The target was the Ecp2 effector protein domain-containing protein from Ajellomycetaceae.

Target sequence: MKISTFLVAAVGVVTQAVAAEWPLKFRGSEISCYDNGWSVNGNSPSIFEATAQFCNKYRGRNIDKEGYPPDEIVELKTPQGHPFKLWLYFWSHSQDSVIWDSDLCIKLYQDVIQGCEALKGYDVGRFMGGAARPGPTSWTAGIDCDNSSCPRFRKRFEKKRNTV

Starting minibinder sequence: MEKEKAVEKAKKLVKRLAKKAEKSKDEKIKRFFRMADRVGDFLTVEVALNHLKKLRAFMKRKGLPIPKELEELIEVFE

Predicted structure:
């Protein structure tokens, strides 16, 4: 009986490949996915509704090159009725004033939400924030919990301090 | 200084500025630098000058002291 096992090298390769965090590609977007341990599912409005409403808010507006980049704290309700504050921003990399691109904004949020679920192996509704851009010289759409609502990240730290 | 090295220094500077800004009483200052830090993770040589100039313009508008390192990095890309 001959047993040939040449599987040992695979373990080292898997460890090194997982360590690299760089823009992933999804539907023509470069995305980054956060591992902050927050997520909401079944909220009202949904994350897709909330991002679309933000993206449409400034439709056709000229965004001054030296102005404050638009961002928003959006309050959602979980299915249990608990408030959750979502932080959204849409940042231009241009040195010039630009017209707010609502359709690109909507697409980038869809790409980061769906891309992170598809590429990171998340279950549906396990999106934990991220950012998306079509390329280095274009807009970046970002989404995360507001600091007041990042409870898993902050609660782990505070729970450790409060545990008996 | 090579521009690729200057990009890495710029990312680190933005992270330090964002950590410092978390102590501000002004929510716009806190959120601006948080955005700048998040976007800073994507910086390249092509966009670093624009990013640093946006930081400087915001800091001037808010009356914040401009770090010498920020001015030095801007000079590398100009």
């Amino acid at each position: 009986m001959k047993i040939s096992t040449f599987l040992v090298a695979a373990v080292g390769v898997v460890t090194q490949a997982v360590a690299a965090e760089w823009p992933l590609k999804f539907r023509g977007s470069e995305i980054s996915c956060y591992d902050n341990g927050w997520s909401v599912n079944g909220n009202s409005p949904s994350i897709f509704e909330a991002t679309a409403q933000f993206c449409n808010k400034y439709r056709g507006r000229n965004i001054d090159k030296e102005g404050y980049p638009p961002d928003e704290i959006v309050e959602l309700k979980t299915p249990q009725g608990h408030p959750f504050k979502l932080w959204l921003y849409f940042w231009s990399h241009s040195q010039d004033s630009v017209i707010w691109d609502s359709d690109l904004c909507i697409k980038l949020y869809q790409d980061v939400i769906q891309g992170c679920e598809a590429l990171k192996g998340y279950d549906v509704g396990r999106f934990m924030g991220g950012a998306a851009r079509p390329g280095p010289t274009s807009w970046t759409a970002g989404i995360d919990c507001d600091n007041s609502s990042c409870p898993r990240f902050r609660k782990r730290f505070e729970k450790k301090r409060n545990t008996v | 200084m090579e521009k690729e090295k200057a990009v890495e220094k710029a990312k680190k500077l933005v992270k330090r500025l964002a950590k410092k800004a978390e102590k501000s009483k002004d929510e716009k200052i806190k959120r601006f630098f948080r955005m700048a830090d998040r976007v800073g993770d994507f910086l390249t040589v092509e966009v670093a000058l624009n990013h640093l100039k946006k930081l400087r313009a915001f800091m001037k508008r808010k009356g914040l002291p401009i770090p010498k390192e920020l001015e030095e990095l801007i000079e590398v890309f100009e």

All structures and outcomes described here were predicted by a model, and none was measured experimentally.

## Round 1: F32L/R34P/M35E/E46Y

F32L/R34P/M35E/E46Y gave a large predicted loss against the starting design. On binder helix 2, F32 and M35 had shared a surface formed by target Y68, P69 and W91, with M35 also reaching target D71, W87 and Y89. Binder R34 had rested on target W87, while binder E46 was peripheral. The variant could not be placed reliably on the target. A carboxylate among aromatic rings and a proline within a helix were both plausible causes, but their effects were not separated.

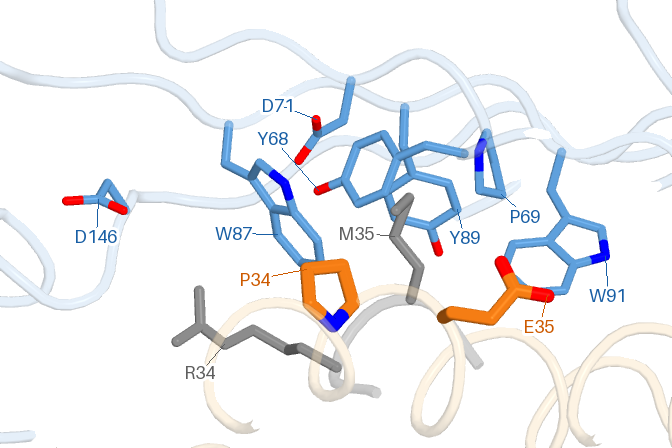
M35E and R34P near target Y68, D71, W87, Y89 and W91, with the variant overlaid on the earlier pose (old side chains gray, new ones orange, target residues blue). Dashes in these pictures mark polar contacts in a single prediction; some don't hold up in repeat predictions, and the text doesn't count them.

## Round 2: D41V

D41V was predicted to be beneficial and became the running best. The aspartate on helix 2 had made no lasting contact, whereas valine lay against target W22 and formed a backbone hydrogen bond with it. Binder F42, E46 and H51 also gained contacts with target E30, P136 and H93, respectively. A small nonpolar side chain probably suited the tryptophan ring better than a charged one.

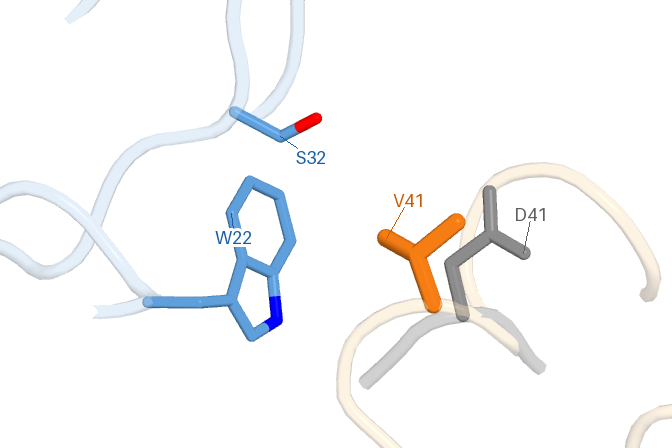
D41V beside target W22 and S32.

## Round 3: E22D/K28Y/R34Y/L43V

The combination E22D/K28Y/R34Y/L43V was predicted to be strongly deleterious. Binder Y28 still met target Y68, and binder Y34 kept target W87 while adding a hydrogen bond to D144. Binder positions 22 and 43 had little contact before or after. Elsewhere, binder E46 left target P136 and binder H51 lost its hydrogen bond to target H93. These modest shifts did not account for so large a loss.

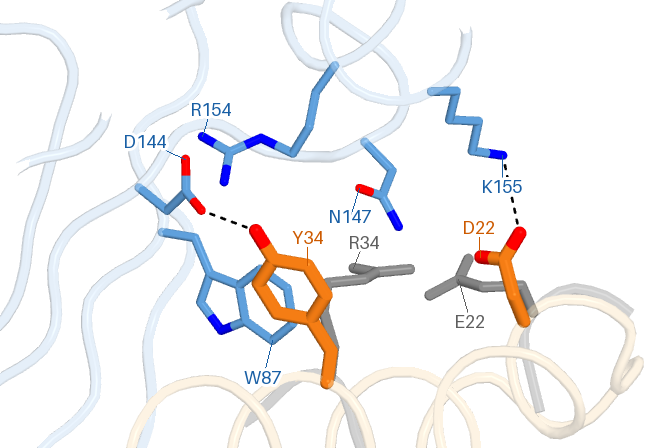
R34Y and E22D with target W87, D144 and N147.

## Round 4: F42Y

F42Y produced a predicted loss. At the end of helix 2, the phenylalanine had nestled among target W22, P23, E30, I31, S32, A131, R133 and T140, with a backbone hydrogen bond to R133. Tyrosine formed a hydrogen bond to target S32 but kept only R133 as a packing partner. The added hydroxyl seemed to keep the ring from seating fully.

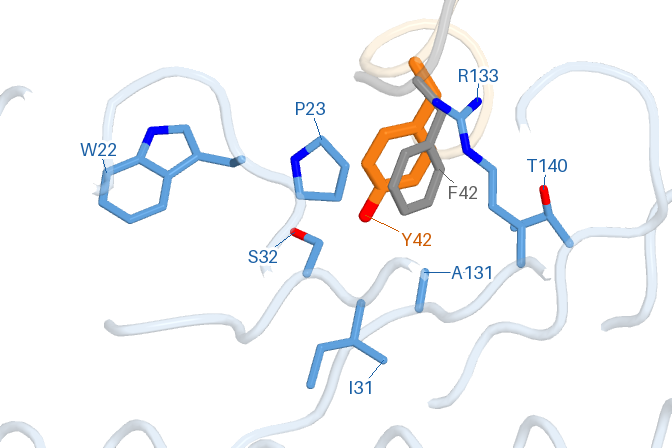
F42Y among target W22, S32, A131, R133 and T140.

## Round 5: H51D

H51D was predicted to be neutral and was not retained. On helix 3, the histidine had leaned on target W91 and hydrogen-bonded to H93. Aspartate preserved both interactions and added a hydrogen bond to W91, while minor contacts shifted nearby. The extra bond may have been offset by the cost of stripping water from a carboxylate.

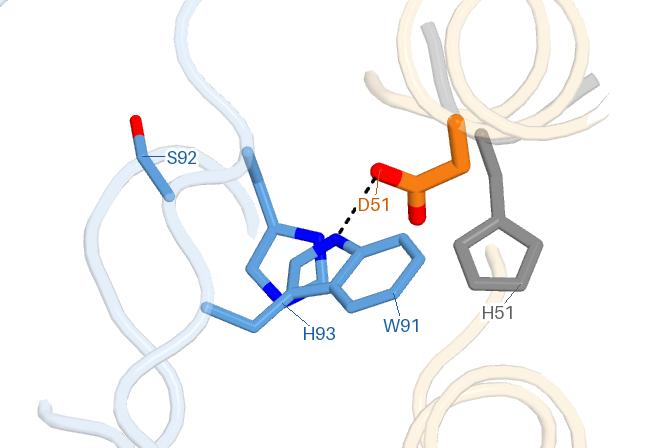
H51D with target W91, S92 and H93.

## Round 6: F32W

The single change F32W gave a large predicted loss. Binder F32 had fitted against target Y68, P69 and W91. Tryptophan kept the two aromatic partners but lost P69, and binder F42, E46 and V47 shed contacts farther away. The larger ring may have disturbed how the whole binder sat, suggesting little spare room at this site.

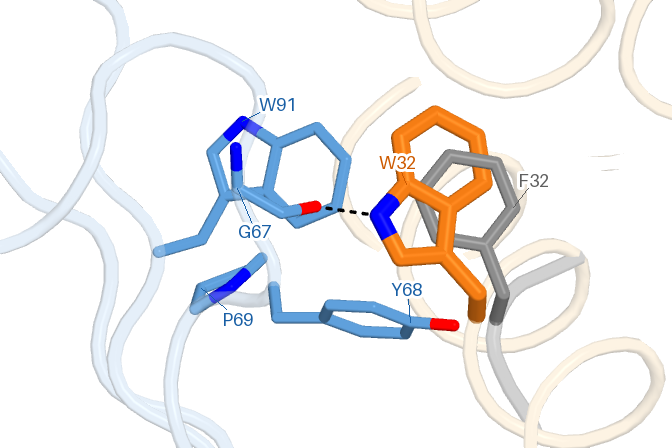
F32W against target Y68, P69 and W91.

## Round 7: F42M

F42M was predicted to be deleterious. Methionine stayed against target A131 and R133 and kept the backbone hydrogen bond, but gave up the rest of the phenylalanine's contacts, including those with target E30, I31 and S32. Binder V41 also came away from target W22. As with tyrosine, the result suggested a demand for a particular shape, which hydrophobicity alone did not satisfy.

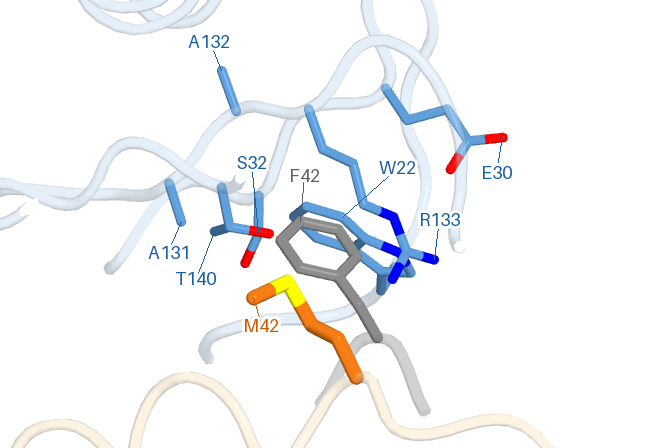
F42M with target W22, E30, S32, A131 and R133.

## Round 8: V41R

V41R led to a predicted loss. Arginine found no stable partner, forfeiting both the packing and the backbone hydrogen bond that valine had made with target W22. Neighboring binder F42 lost target P23, E30 and I31. Both charged residues seen at position 41 thus fared worse than valine, consistent with a nonpolar contact that also helped to seat F42.

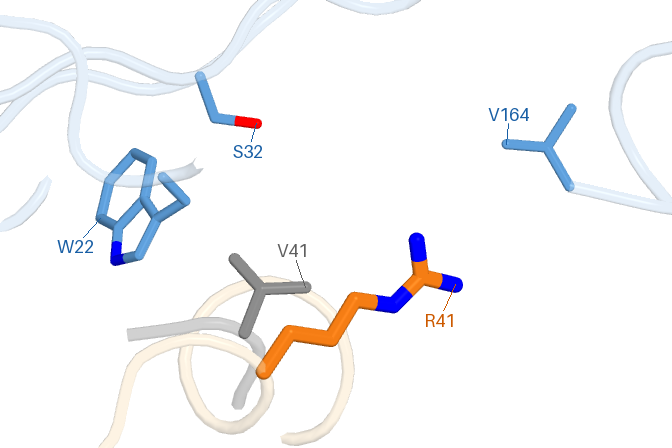
V41R near target W22 and S32.

## Round 9: K28V/A36F/F42W/K54M

Together, K28V/A36F/F42W/K54M were predicted to be strongly deleterious. Binder V28 no longer reached target Y68, binder W42 retained only target W22 and R133, and binder M54 lost the lysine's hydrogen bond to the target K65 backbone. Binder F36 met target W91 as alanine had, but binder F32 lost that ring. Crowding at positions 36 and 42 was a possible explanation, although no single change could be blamed. New polar contacts from binder R34 did not rescue the variant.

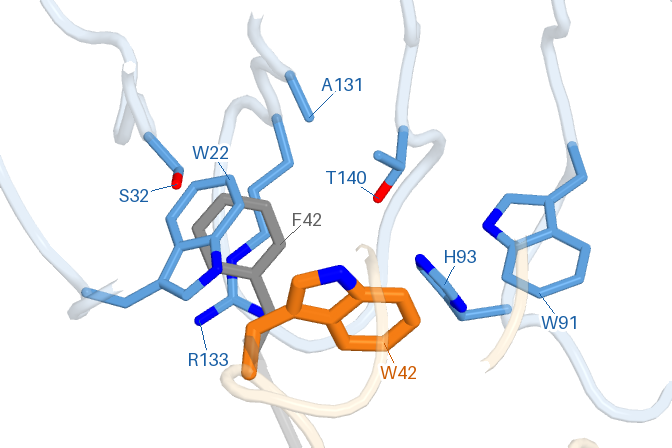
F42W with target W22, S32, A131, R133 and T140.

## Round 10: V47D

V47D yielded a predicted gain and joined D41V in the running best. On helix 3, valine had touched target H93, P136 and T137. Aspartate remained against the last two and formed a salt bridge with target R133, the residue that binder F42 also engaged. This charge pairing probably outweighed the hydrogen bonds that binder N50 and K54 lost to the target backbone at S94 and K65.

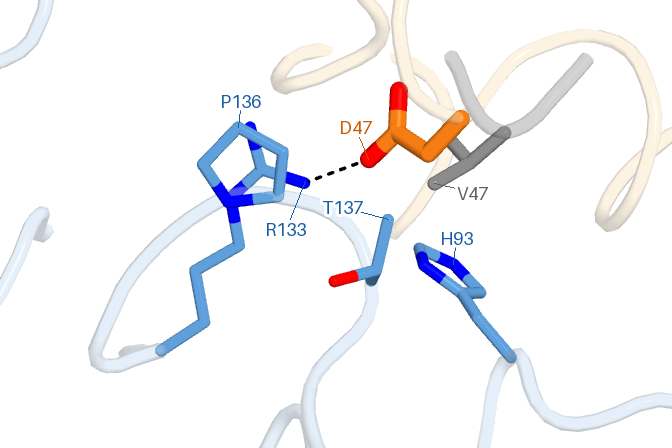
V47D beside target H93, R133, P136 and T137.

## Round 11: R38K/N50Q/K54P/L55P

R38K/N50Q/K54P/L55P was predicted to be neutral, leaving the running best unchanged. Binder K38 preserved the arginine's contact with target Y34 and its salt bridge to D144. Binder Q50 shifted from target H93 and Q95 to T137. Binder P54 still touched target W91 but lost a hydrogen bond to the S92 backbone, and binder position 55 lost only a glancing contact. Adjacent prolines would ordinarily disrupt helix 3, and the contacts did not explain why they were tolerated.

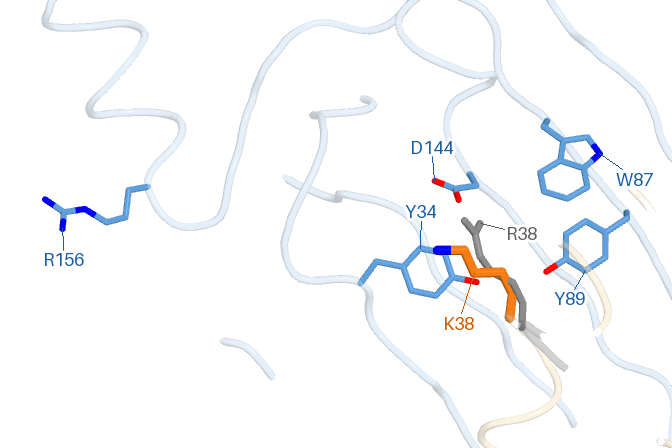
R38K with target Y34, W87, Y89 and D144.

## Round 12: R34K

R34K brought neither a predicted gain nor a loss and was set aside. Like arginine, lysine lay on target W87, and it added a salt bridge to target D144 and a hydrogen bond to N147. The shorter side chain appeared to place its charge well, but such polar contacts compete with water and may have added little.

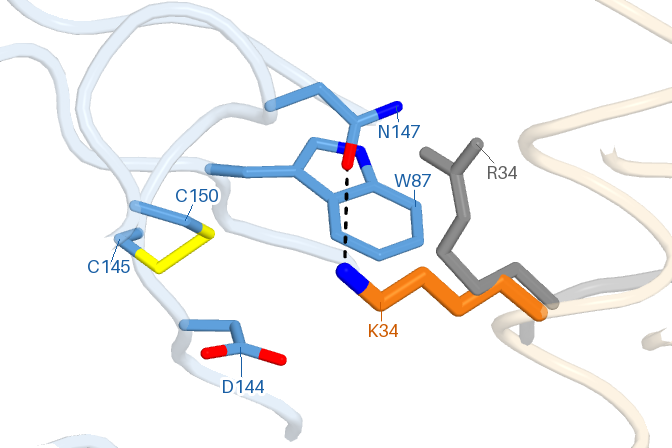
R34K near target W87, D144 and N147.

## Round 13: K15Q/V39I/F42R/R61S

K15Q/V39I/F42R/R61S resulted in a large predicted loss. Binder R42 formed a salt bridge with target E21 and a hydrogen bond with S32, but abandoned much of the phenylalanine's site, including A131, R133 and T140. Binder I39 kept target W91 and exchanged H93 and T140 for Y89. Binder positions 15 and 61 made little or no contact. Removal of F42 was the likeliest cause, given the single changes there, but this round did not isolate it.

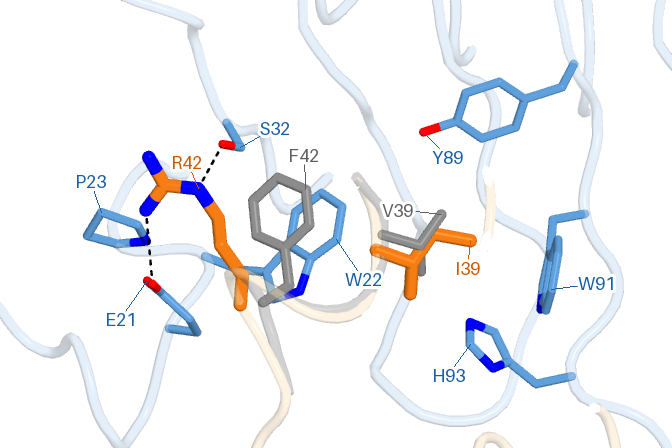
F42R and V39I near target E21, W22, S32, Y89 and W91, with the old binder overlaid on the new pose.

## Round 14: N50A

The prediction for N50A was neutral, and the running best stood. Asparagine on helix 3 had touched target H93 and Q95 and made a backbone hydrogen bond to Q95. Alanine kept only the packing against Q95, so the other interactions seemed dispensable.

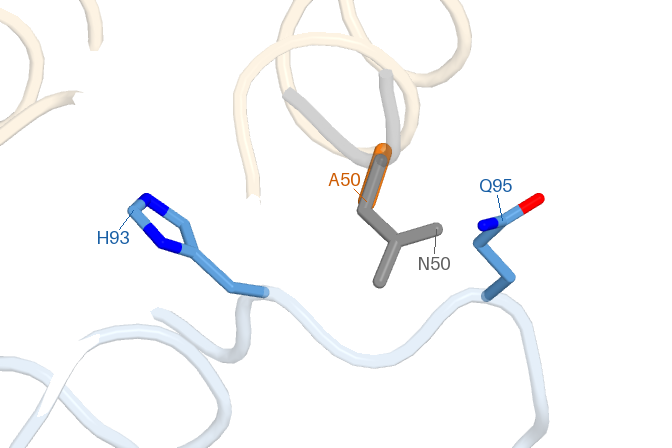
N50A beside target H93 and Q95.

## Round 15: A36S/E46S/N50A/R61Y

A36S/E46S/N50A/R61Y was also predicted to be neutral and was not carried forward. Binder S36 sat against target W91 as alanine had, and binder A50 touched only target H93. Binder S46 loosened its contact with target P136, while binder Y61 lost the arginine's marginal approach to target E66 and G67. The changes were probably tolerated because position 36 stayed small and the others lay at the rim of the interface.

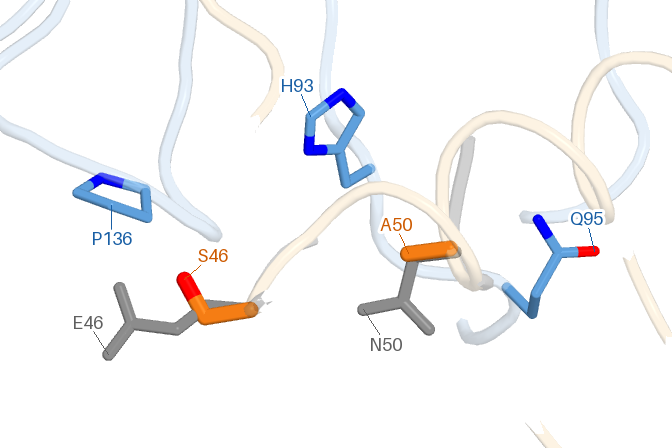
N50A and E46S with target H93, Q95 and P136.

## Round 16: K28I

K28I made no appreciable predicted difference, so lysine was kept. Both side chains rested on target Y68 from helix 2, and a few polar contacts rearranged elsewhere. The tyrosine ring presumably used the hydrocarbon part of lysine, which isoleucine could also supply.

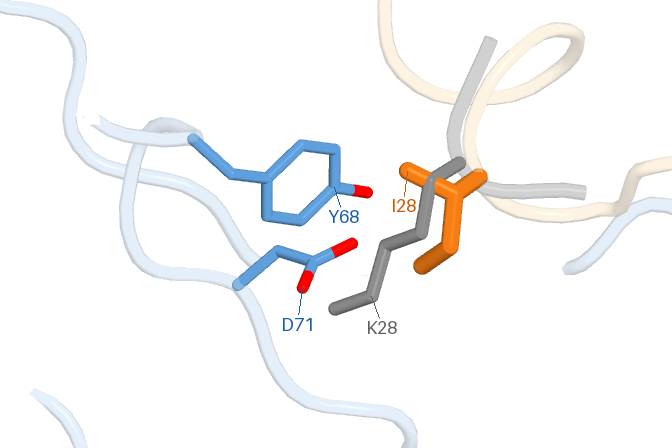
K28I near target Y68 and D71.

## Round 17: K15P/V39S/D47E/A57S

K15P/V39S/D47E/A57S was predicted to be strongly deleterious. Binder E47 kept the salt bridge to target R133 but lost T137. Binder S39 still touched target W91 and T140, losing H93 and gaining a backbone hydrogen bond to Y89. Binder positions 15 and 57 had no persistent contact in either design. The contacts alone explained little, though proline may have destabilized helix 1, and serine may have been too polar for its aromatic surroundings.

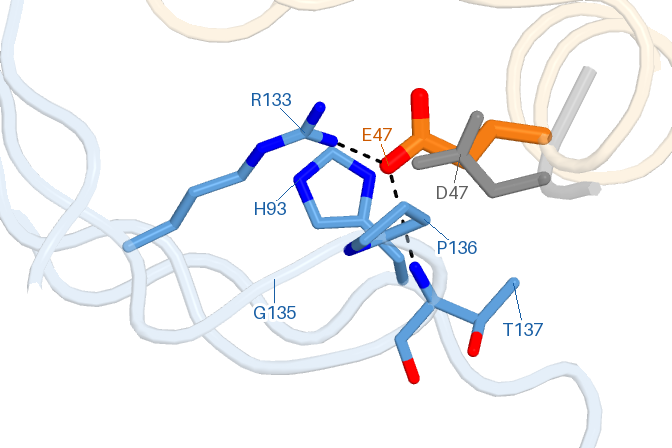
D47E with target H93, R133, P136 and T137.

## Round 18: R34K/R38E/N50A/H51D

R34K/R38E/N50A/H51D gave a predicted gain, and all four changes entered the running best. Binder K34 kept target W87 and added a salt bridge to D144 and hydrogen bonds to N147 and the C145 backbone. Binder E38 gave up the arginine's salt bridge and hydrogen-bonded to target Y34 and Y89, although it lay close to the like-charged D144. Binder D51 hydrogen-bonded to target W91 as well as H93, and binder A50 remained against target Q95.

R34K and N50A had each been neutral alone, as had H51D in an earlier design, and R38E was never tried alone. Lysine may have taken over the pairing with target D144 and so freed position 38 to engage the tyrosines, but the gain could be assigned only to the set.

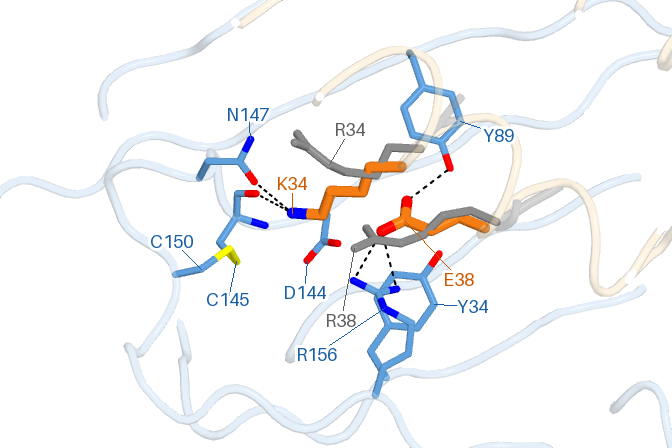
R38E and R34K with target Y34, Y89, D144, C145 and N147.

## Final design

The best design overall came from round 18. It carried R34K/R38E/D41V/V47D/N50A/H51D and showed a large predicted gain over the starting design, with a confidently modelled interface.

Final sequence: MEKEKAVEKAKKLVKRLAKKAEKSKDEKIKRFFKMADEVGVFLTVEDALADLKKLRAFMKRKGLPIPKELEELIEVFE

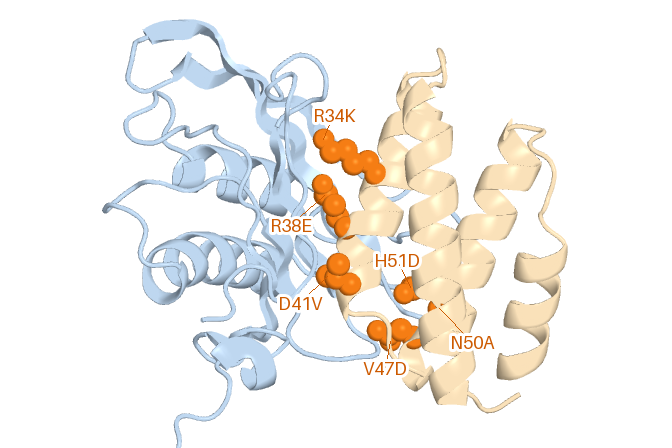
The whole final complex, with the target pale blue, the binder pale orange and the side chains that differ from the start shown as orange spheres.

## What the predictions favored

The predictions favored a closely fitted nonpolar face on binder helix 2. F32, M35, A36 and V39 together covered the largely aromatic patch of target Y68, P69, W87, Y89 and W91. Valine was preferred at binder position 41, against target W22, and phenylalanine at 42, on the target strands bearing S32, R133 and T140.

Around this core, the favored polar residues were aspartate at binder position 47, paired with target R133, and a set adopted together with A50. This set comprised lysine at 34 facing target D144, glutamate at 38 facing target Y34 and Y89, and aspartate at 51 facing target W91 and H93. Binder positions 28, 46, 50 and 61 tolerated at least some substitution.

The predictions argued against tryptophan at binder position 32, charge at 41 and every replacement tried for F42, even those that added a hydrogen bond. Less certainly, because they appeared only in combinations, they also argued against polar residues at 35 and 39, bulk at 36, and proline in helices 1 and 2.